# Side-chain variants of a nanobody against a HicB family antitoxin

The target was a type II toxin-antitoxin system HicB family antitoxin from Bacillota.

Target sequence: MRYRKYIGTVEFSGEDNCFFGKVIGIKSLLSYEGKFMEDLKKDFQCVVDDYLEDCKERGVTPEQPYNEFLDV

Starting nanobody (VHH), numbered sequentially along the chain: EVQLVESGGRLVRTGGSLRLSCAASGFIRIIHRMGWFRQAPGKEREVVAAINRRGFPTWHADFVKGRFTISRDNAKNTVYLQMNSLKPEDTAVYYCAARPILGRIFEYKYWGQGTQVTVSS

Structure prediction before any mutation:
Amino acid sequence: MRYRKYIGTVEFSGEDNCFFGKVIGIKSLLSYEGKFMEDLKKDFQCVVDDYLEDCKERGVTPEQPYNEFLDV
Amino acid sequence: EVQLVESGGRLVRTGGSLRLSCAASGFIRIIHRMGWFRQAPGKEREVVAAINRRGFPTWHADFVKGRFTISRDNAKNTVYLQMNSLKPEDTAVYYCAARPILGRIFEYKYWGQGTQVTVSS
């Protein structure tokens, strides 16, 4: 999944019976979850927006992933 | 850094309704997701419902689906649990919890002290 230049994984948890994932290509751990794929996509977009908003409020530059995602 | 305070727990009769509130204060901008958990005596703590910061998606456990509704008021930084058609098995301490923007999936770091809900016949 991709949103605002961030790329996120899609994984499924049989234990929790839901999808989840994390943003790759950055050092910070941004994670998201959803019962259905539509929910997962919305939560992914939400956590990216929340992260960027928090960075703006704190006056810090948000981490940017590598354009090609050569390493994590 | 983040404080969560639950309110609204009380004794109600079977079939009754109750609304729980969770007021968040402090460094609330770090919160991504909030949820309600409950723990009955002798049982493990279980998730009841959850809502992300933007108000969607919401999630409800199957055992409360159709009876309980989570919602939030961002202007008041407050999350609600509307509980309808209450049953004796809903008797528990209800906890508000929050998961930060940065952190492991499913890991709620911030917890309230809990509010007692008792459902009598």
């Amino acid at each position: 999944m991709r949103y605002r230049k961030y790329i996120g994984t899609v994984e499924f948890s049989g234990e929790d019976n839901c999808f989840f994932g994390k943003v790759i290509g950055i050092k910070s751990l941004l994670s998201y979850e959803g019962k259905f794929m539509e929910d997962l996509k919305k939560d992914f977009q939400c956590v990216v927006d929340d992260y960027l908003e928090d960075c703006k409020e704190r006056g810090v530059t948000p981490e940017q992933p590598y354009n090609e995602f050569l390493d994590v | 850094e983040v404080q969560l305070v639950e309110s609204g727990g009380r004794l109600v009769r079977t079939g009754g309704s109750l609304r729980l509130s969770c007021a968040a204060s402090g460094f609330i901008r770090i919160i991504h997701r909030m949820g309600w958990f409950r723990q009955a005596p002798g049982k493990e703590r279980e998730v009841v419902a959850a809502i992300n910061r933007r108000g969607f998606p919401t999630w409800h456990a199957d055992f409360v689906k159709g009876r309980f509704t989570i919602s939030r008021d961002n202007a008041k930084n407050t999350v609600y649990l509307q509980m309808n058609s209450l049953k004796p098995e809903d008797t528990a301490v209800y906890y508000c919890a929050a998961r930060p923007i940065l952190g492991r999936i499913f890991e709620y770091k911030y917890w309230g002290q809990g509010t007692q809900v008792t459902v009598s016949s």

All structures and mutational effects described here came from computational assessment of the interface, and none was measured in the laboratory.

## CDR1 and CDR2 against the target helix

The first step, H32Y in CDR1, gave a large predicted loss. In the parent sequence (the best design at any given step), His32 hydrogen-bonded to target Asp43 and Asp50 and lay against Cys46 and Val47. The tyrosine variant could not be placed reliably. Its longer ring, with a single hydroxyl, probably could not serve both carboxylates.

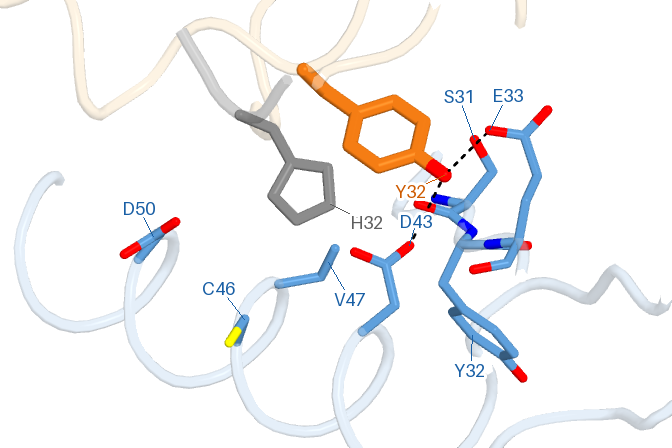
H32Y near target Asp43, Cys46, Val47 and Asp50, with the old side chain in gray, the new one in orange and target residues in blue. In every panel, a dashed line is a polar contact in that particular model; only those that persist from model to model count as bonds in the text.

R53A, in CDR2, was predicted to be damaging. Arg53 had rested against target Asp50, and the model gave no dependable arrangement for the variant. Alanine presumably gave up both that packing and a positive charge suited to the acidic helix.

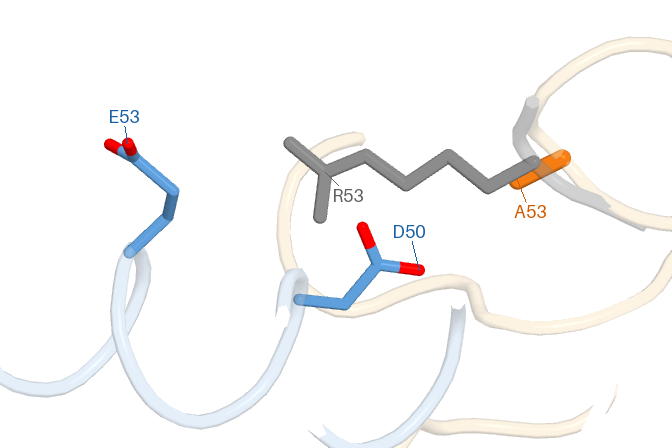
R53A beside target Asp50 and Glu53.

The mutation F56W was predicted to be tolerated, with no clear change. Either ring lay against target Lys42. Elsewhere, binder Thr58 gained contacts with target Lys35 and Asp43, while binder Pro57 left target Asp39. The larger ring offered no evident benefit, and Phe56 stayed.

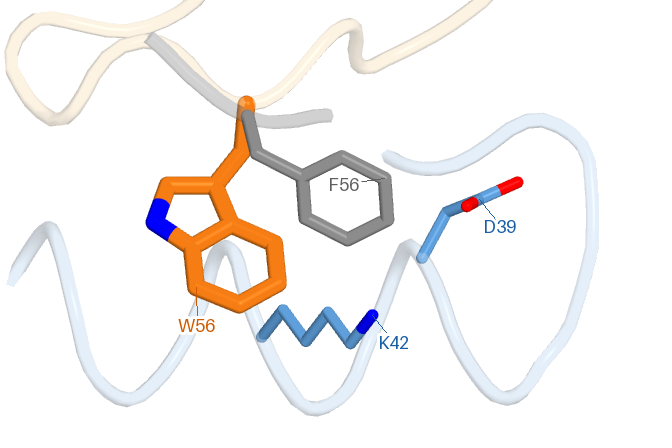
F56W with target Asp39 and Lys42.

A predicted loss followed from R54N. Arg54 had packed against target Cys46 and formed salt bridges with Asp50 and Glu53. The variant's contacts were uncertain, but a short, neutral amide would be a poor substitute for a charge reaching both acids.

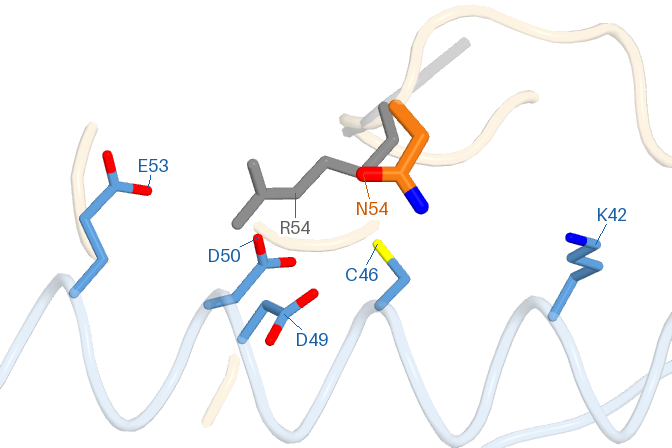
R54N, overlaid on the parent pose, with target Cys46, Asp49, Asp50 and Glu53.

## CDR3 against the target strands

F106I was predicted to be severely damaging. Phe106 had covered target Asp16, Cys18 and Glu33, and no trustworthy binding mode emerged with isoleucine. A branched aliphatic group may fit poorly where a flat ring had spread across the surface.

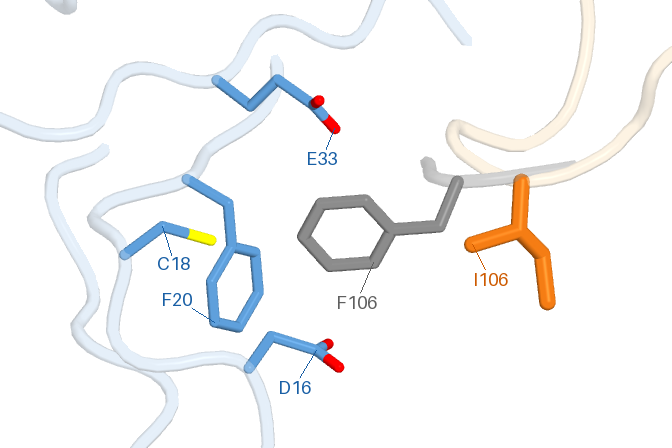
F106I among target Asp16, Cys18, Phe20 and Glu33.

The next step, F106V, also produced a large predicted loss. The variant's placement was unresolved, but valine is smaller still and seemed unlikely to span the patch that phenylalanine had occupied.

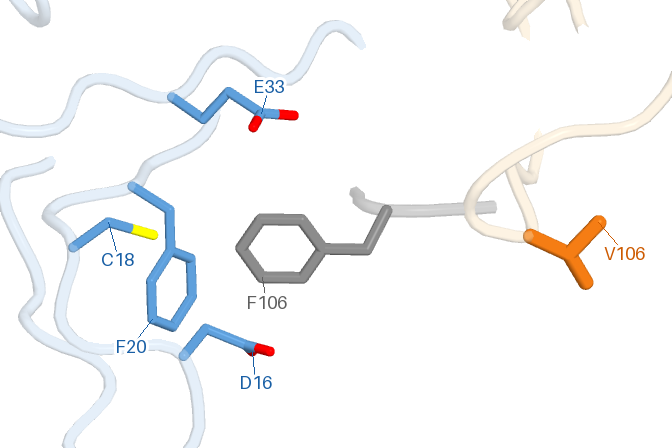
F106V, superimposed on the parent pose, with target Asp16, Cys18, Phe20 and Glu33.

With F106M there was again a predicted loss, though a less severe one. New contacts could not be assigned. The long, flexible methionine perhaps imitated the ring better than the β-branched residues did, but hydrophobicity alone appeared insufficient, and Phe106 was retained.

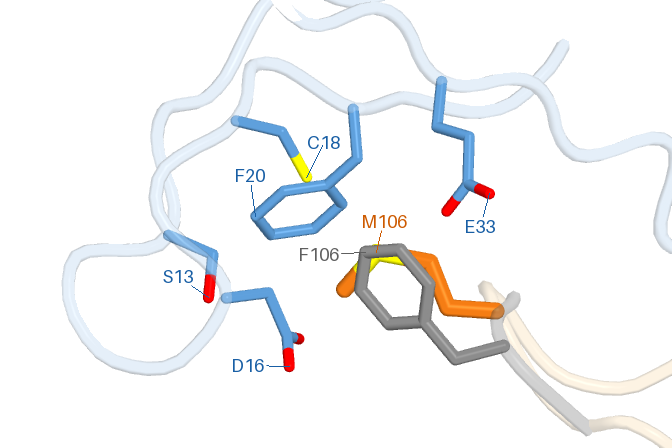
F106M near target Ser13, Asp16, Cys18, Phe20 and Glu33.

## CDR1 between helix and strand

H32R brought a large predicted loss. A positive charge might seem a natural partner for target Asp43 and Asp50, yet the variant found no well-defined position. The hydrogen bonds of His32 probably depended on a compact geometry that arginine could not reproduce.

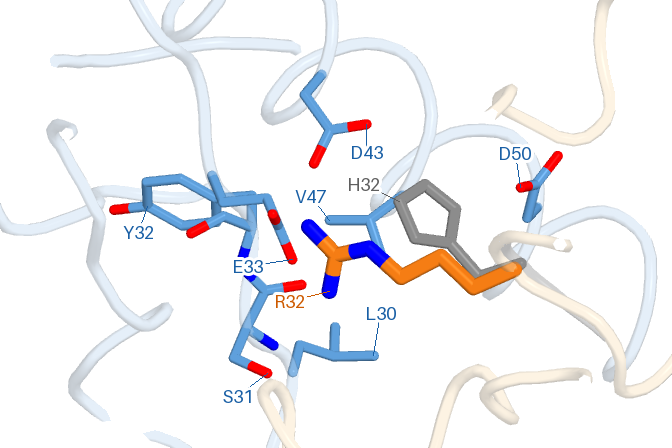
H32R, laid onto the parent pose, with target Ser31, Tyr32, Asp43, Val47 and Asp50.

At the neighboring position, R33H was predicted to be damaging. Binder Arg33 had lain against target Glu33 and formed a salt bridge with it. The histidine variant was not modelled with confidence, but its shorter, mostly neutral side chain would be expected to lose this ion pair.

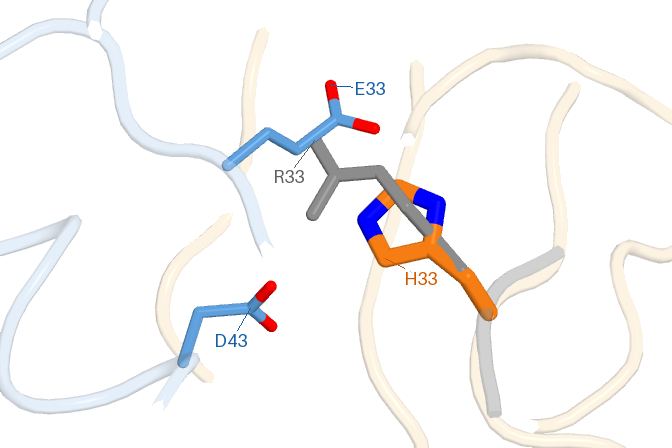
R33H, overlaid on the parent pose, with target Glu33 and Asp43.

For H32G, the predicted loss was large. No reliable complex was obtained, and glycine has no side chain to replace the hydrogen bonds or the packing against target Cys46 and Val47. Excess bulk was therefore unlikely to be the whole explanation for this position's sensitivity.

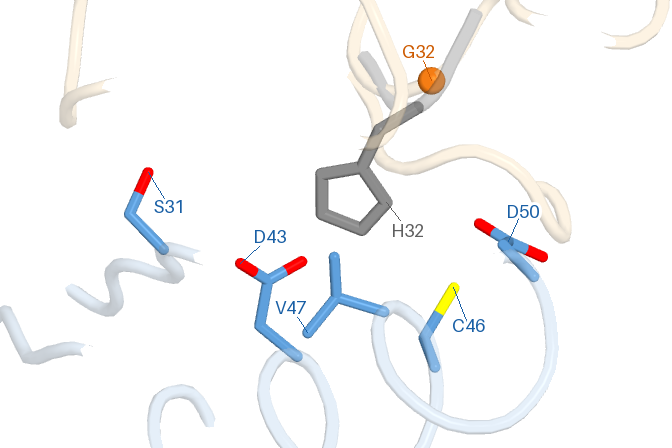
H32G, superimposed on the parent pose, with target Asp43, Cys46, Val47 and Asp50.

H32W was predicted to be damaging, although less so than the other mutations of His32. Its contacts also remained undetermined. Tryptophan shares a ring NH donor with histidine, which may have partly compensated for its size. The starting design remained the parent sequence.

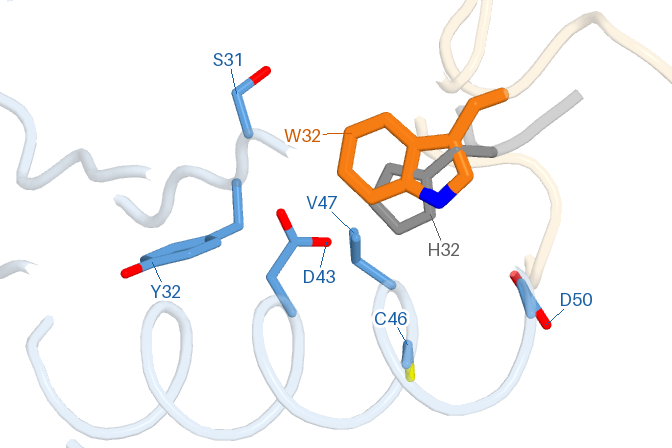
H32W beside target Asp43, Cys46, Val47 and Asp50.

## CDR3 along the target loop and strand

The mutation L102Y gave a predicted gain. Leu102 had touched target Leu30 and Tyr51. Tyrosine kept both contacts, extended to target Ser28 and Asp54, and hydrogen-bonded to Asp54. A ring with a polar tip apparently suited this hydrophobic patch with an acidic rim, and Tyr102 entered the parent sequence.

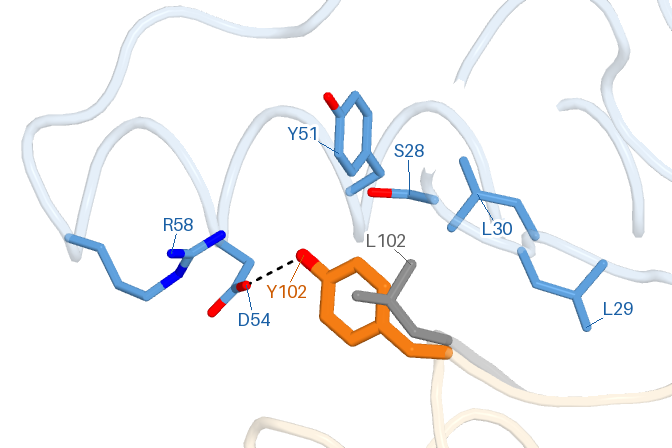
L102Y with target Ser28, Leu30, Tyr51, Asp54 and Arg58.

On that background, I105P was predicted to be advantageous and was carried forward. Ile105 had contacted target Phe20, Ser31, Tyr32 and Glu33, with a backbone hydrogen bond to Ser31. Proline kept only the packing against Phe20 and Ser31.

Elsewhere, binder Arg33 gained a hydrogen bond to the backbone of target Glu33, and binder Arg53 and Phe56 regained their original packing, while binder Pro57 and Phe106 lost touch with target Asp39 and Asp16, respectively. The local contacts did not explain the gain. Proline may have held CDR3 in a favorable conformation.

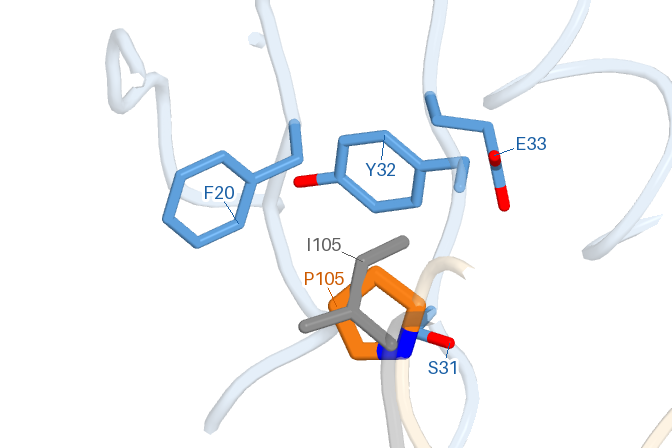
I105P against target Phe20, Ser31, Tyr32 and Glu33.

## CDR1 and CDR2 around target Lys42 and Asp43

R33K yielded a predicted gain and joined Tyr102 and Pro105 in the parent sequence. By this stage, binder Arg33 formed salt bridges with target Glu33 and Asp43 and hydrogen-bonded to the Glu33 backbone. Lysine preserved these bonds but not the packing against Glu33, which binder Arg99 took up. Binder Arg53 also gained a salt bridge with target Asp50, while Tyr102 lost a hydrogen bond it had acquired to target Arg58. Unlike histidine, lysine kept a full charge, and its slimmer tip may have let neighboring groups settle better.

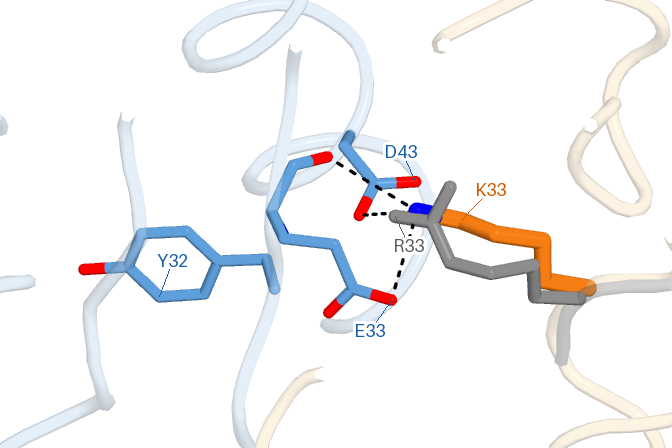
R33K with target Tyr32, Glu33 and Asp43.

F56Y was predicted to be neutral and was not adopted. Tyrosine lay against target Lys42 as phenylalanine had, and a new hydrogen bond from the backbone of binder Arg104 to target Ser31 brought no clear benefit. The aromatic residues tried here appeared interchangeable.

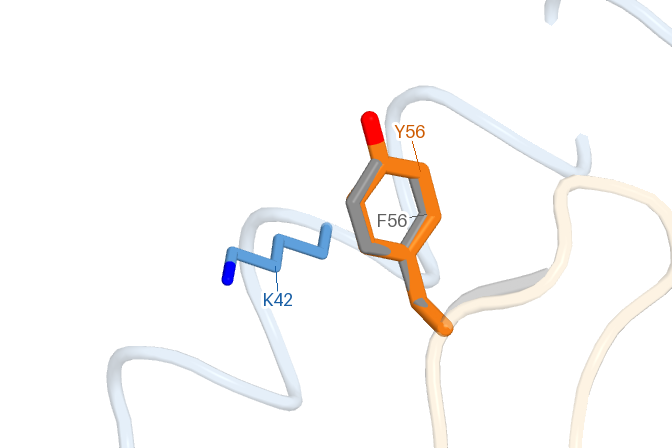
F56Y beside target Lys42.

N52E led to a predicted loss, so Asn52 was kept. Asparagine had hydrogen-bonded to target Asp43 and touched Cys46. Glutamate retained only the packing and put a negative charge near target Asp50. The binder also lost the hydrogen bonds from Lys33 and Thr58 to the target backbone, along with the contact of Arg54 with target Cys46. Repulsion from the acidic helix plausibly disturbed the surrounding interface.

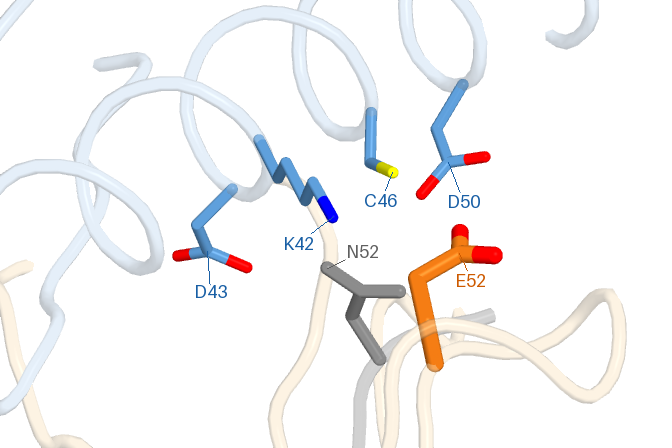
N52E among target Lys42, Asp43, Cys46 and Asp50.

## The interface as a whole

The highest-ranked design combined L102Y, I105P and R33K. It showed a large predicted gain over the start, and its interface was modelled with confidence.

Final sequence: EVQLVESGGRLVRTGGSLRLSCAASGFIRIIHKMGWFRQAPGKEREVVAAINRRGFPTWHADFVKGRFTISRDNAKNTVYLQMNSLKPEDTAVYYCAARPIYGRPFEYKYWGQGTQVTVSS

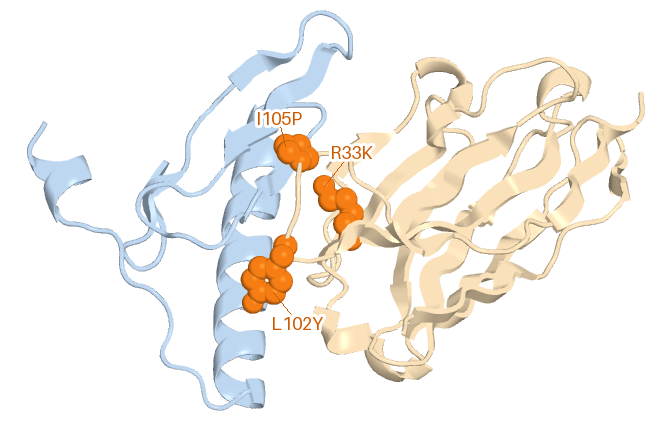
The final complex, with the target in pale blue, the binder in pale orange and the side chains changed by R33K, L102Y and I105P as orange spheres.

Along the target's acidic helix and at its Glu33, the predictions favored hydrogen-bond donors and positive charges of suitable reach. On the binder, these were a compact histidine at 32, lysine in preference to arginine at 33, a neutral amide at 52, and arginines at 53 and 54. Binder Arg29 and Arg99 supplied further salt bridges, although neither was varied.

In CDR3, the predictions favored tyrosine at 102 to combine packing with a bond to target Asp54, proline at 105 against target Phe20 and Ser31, and phenylalanine at 106 over target Cys18 and Glu33. Binder position 56 accepted each aromatic ring tried. The changes to avoid, on this computed evidence, were replacing His32, exchanging Phe106 for an aliphatic residue, removing the positive charge at 33, 53 or 54, and placing an acid at 52 opposite an already acidic helix.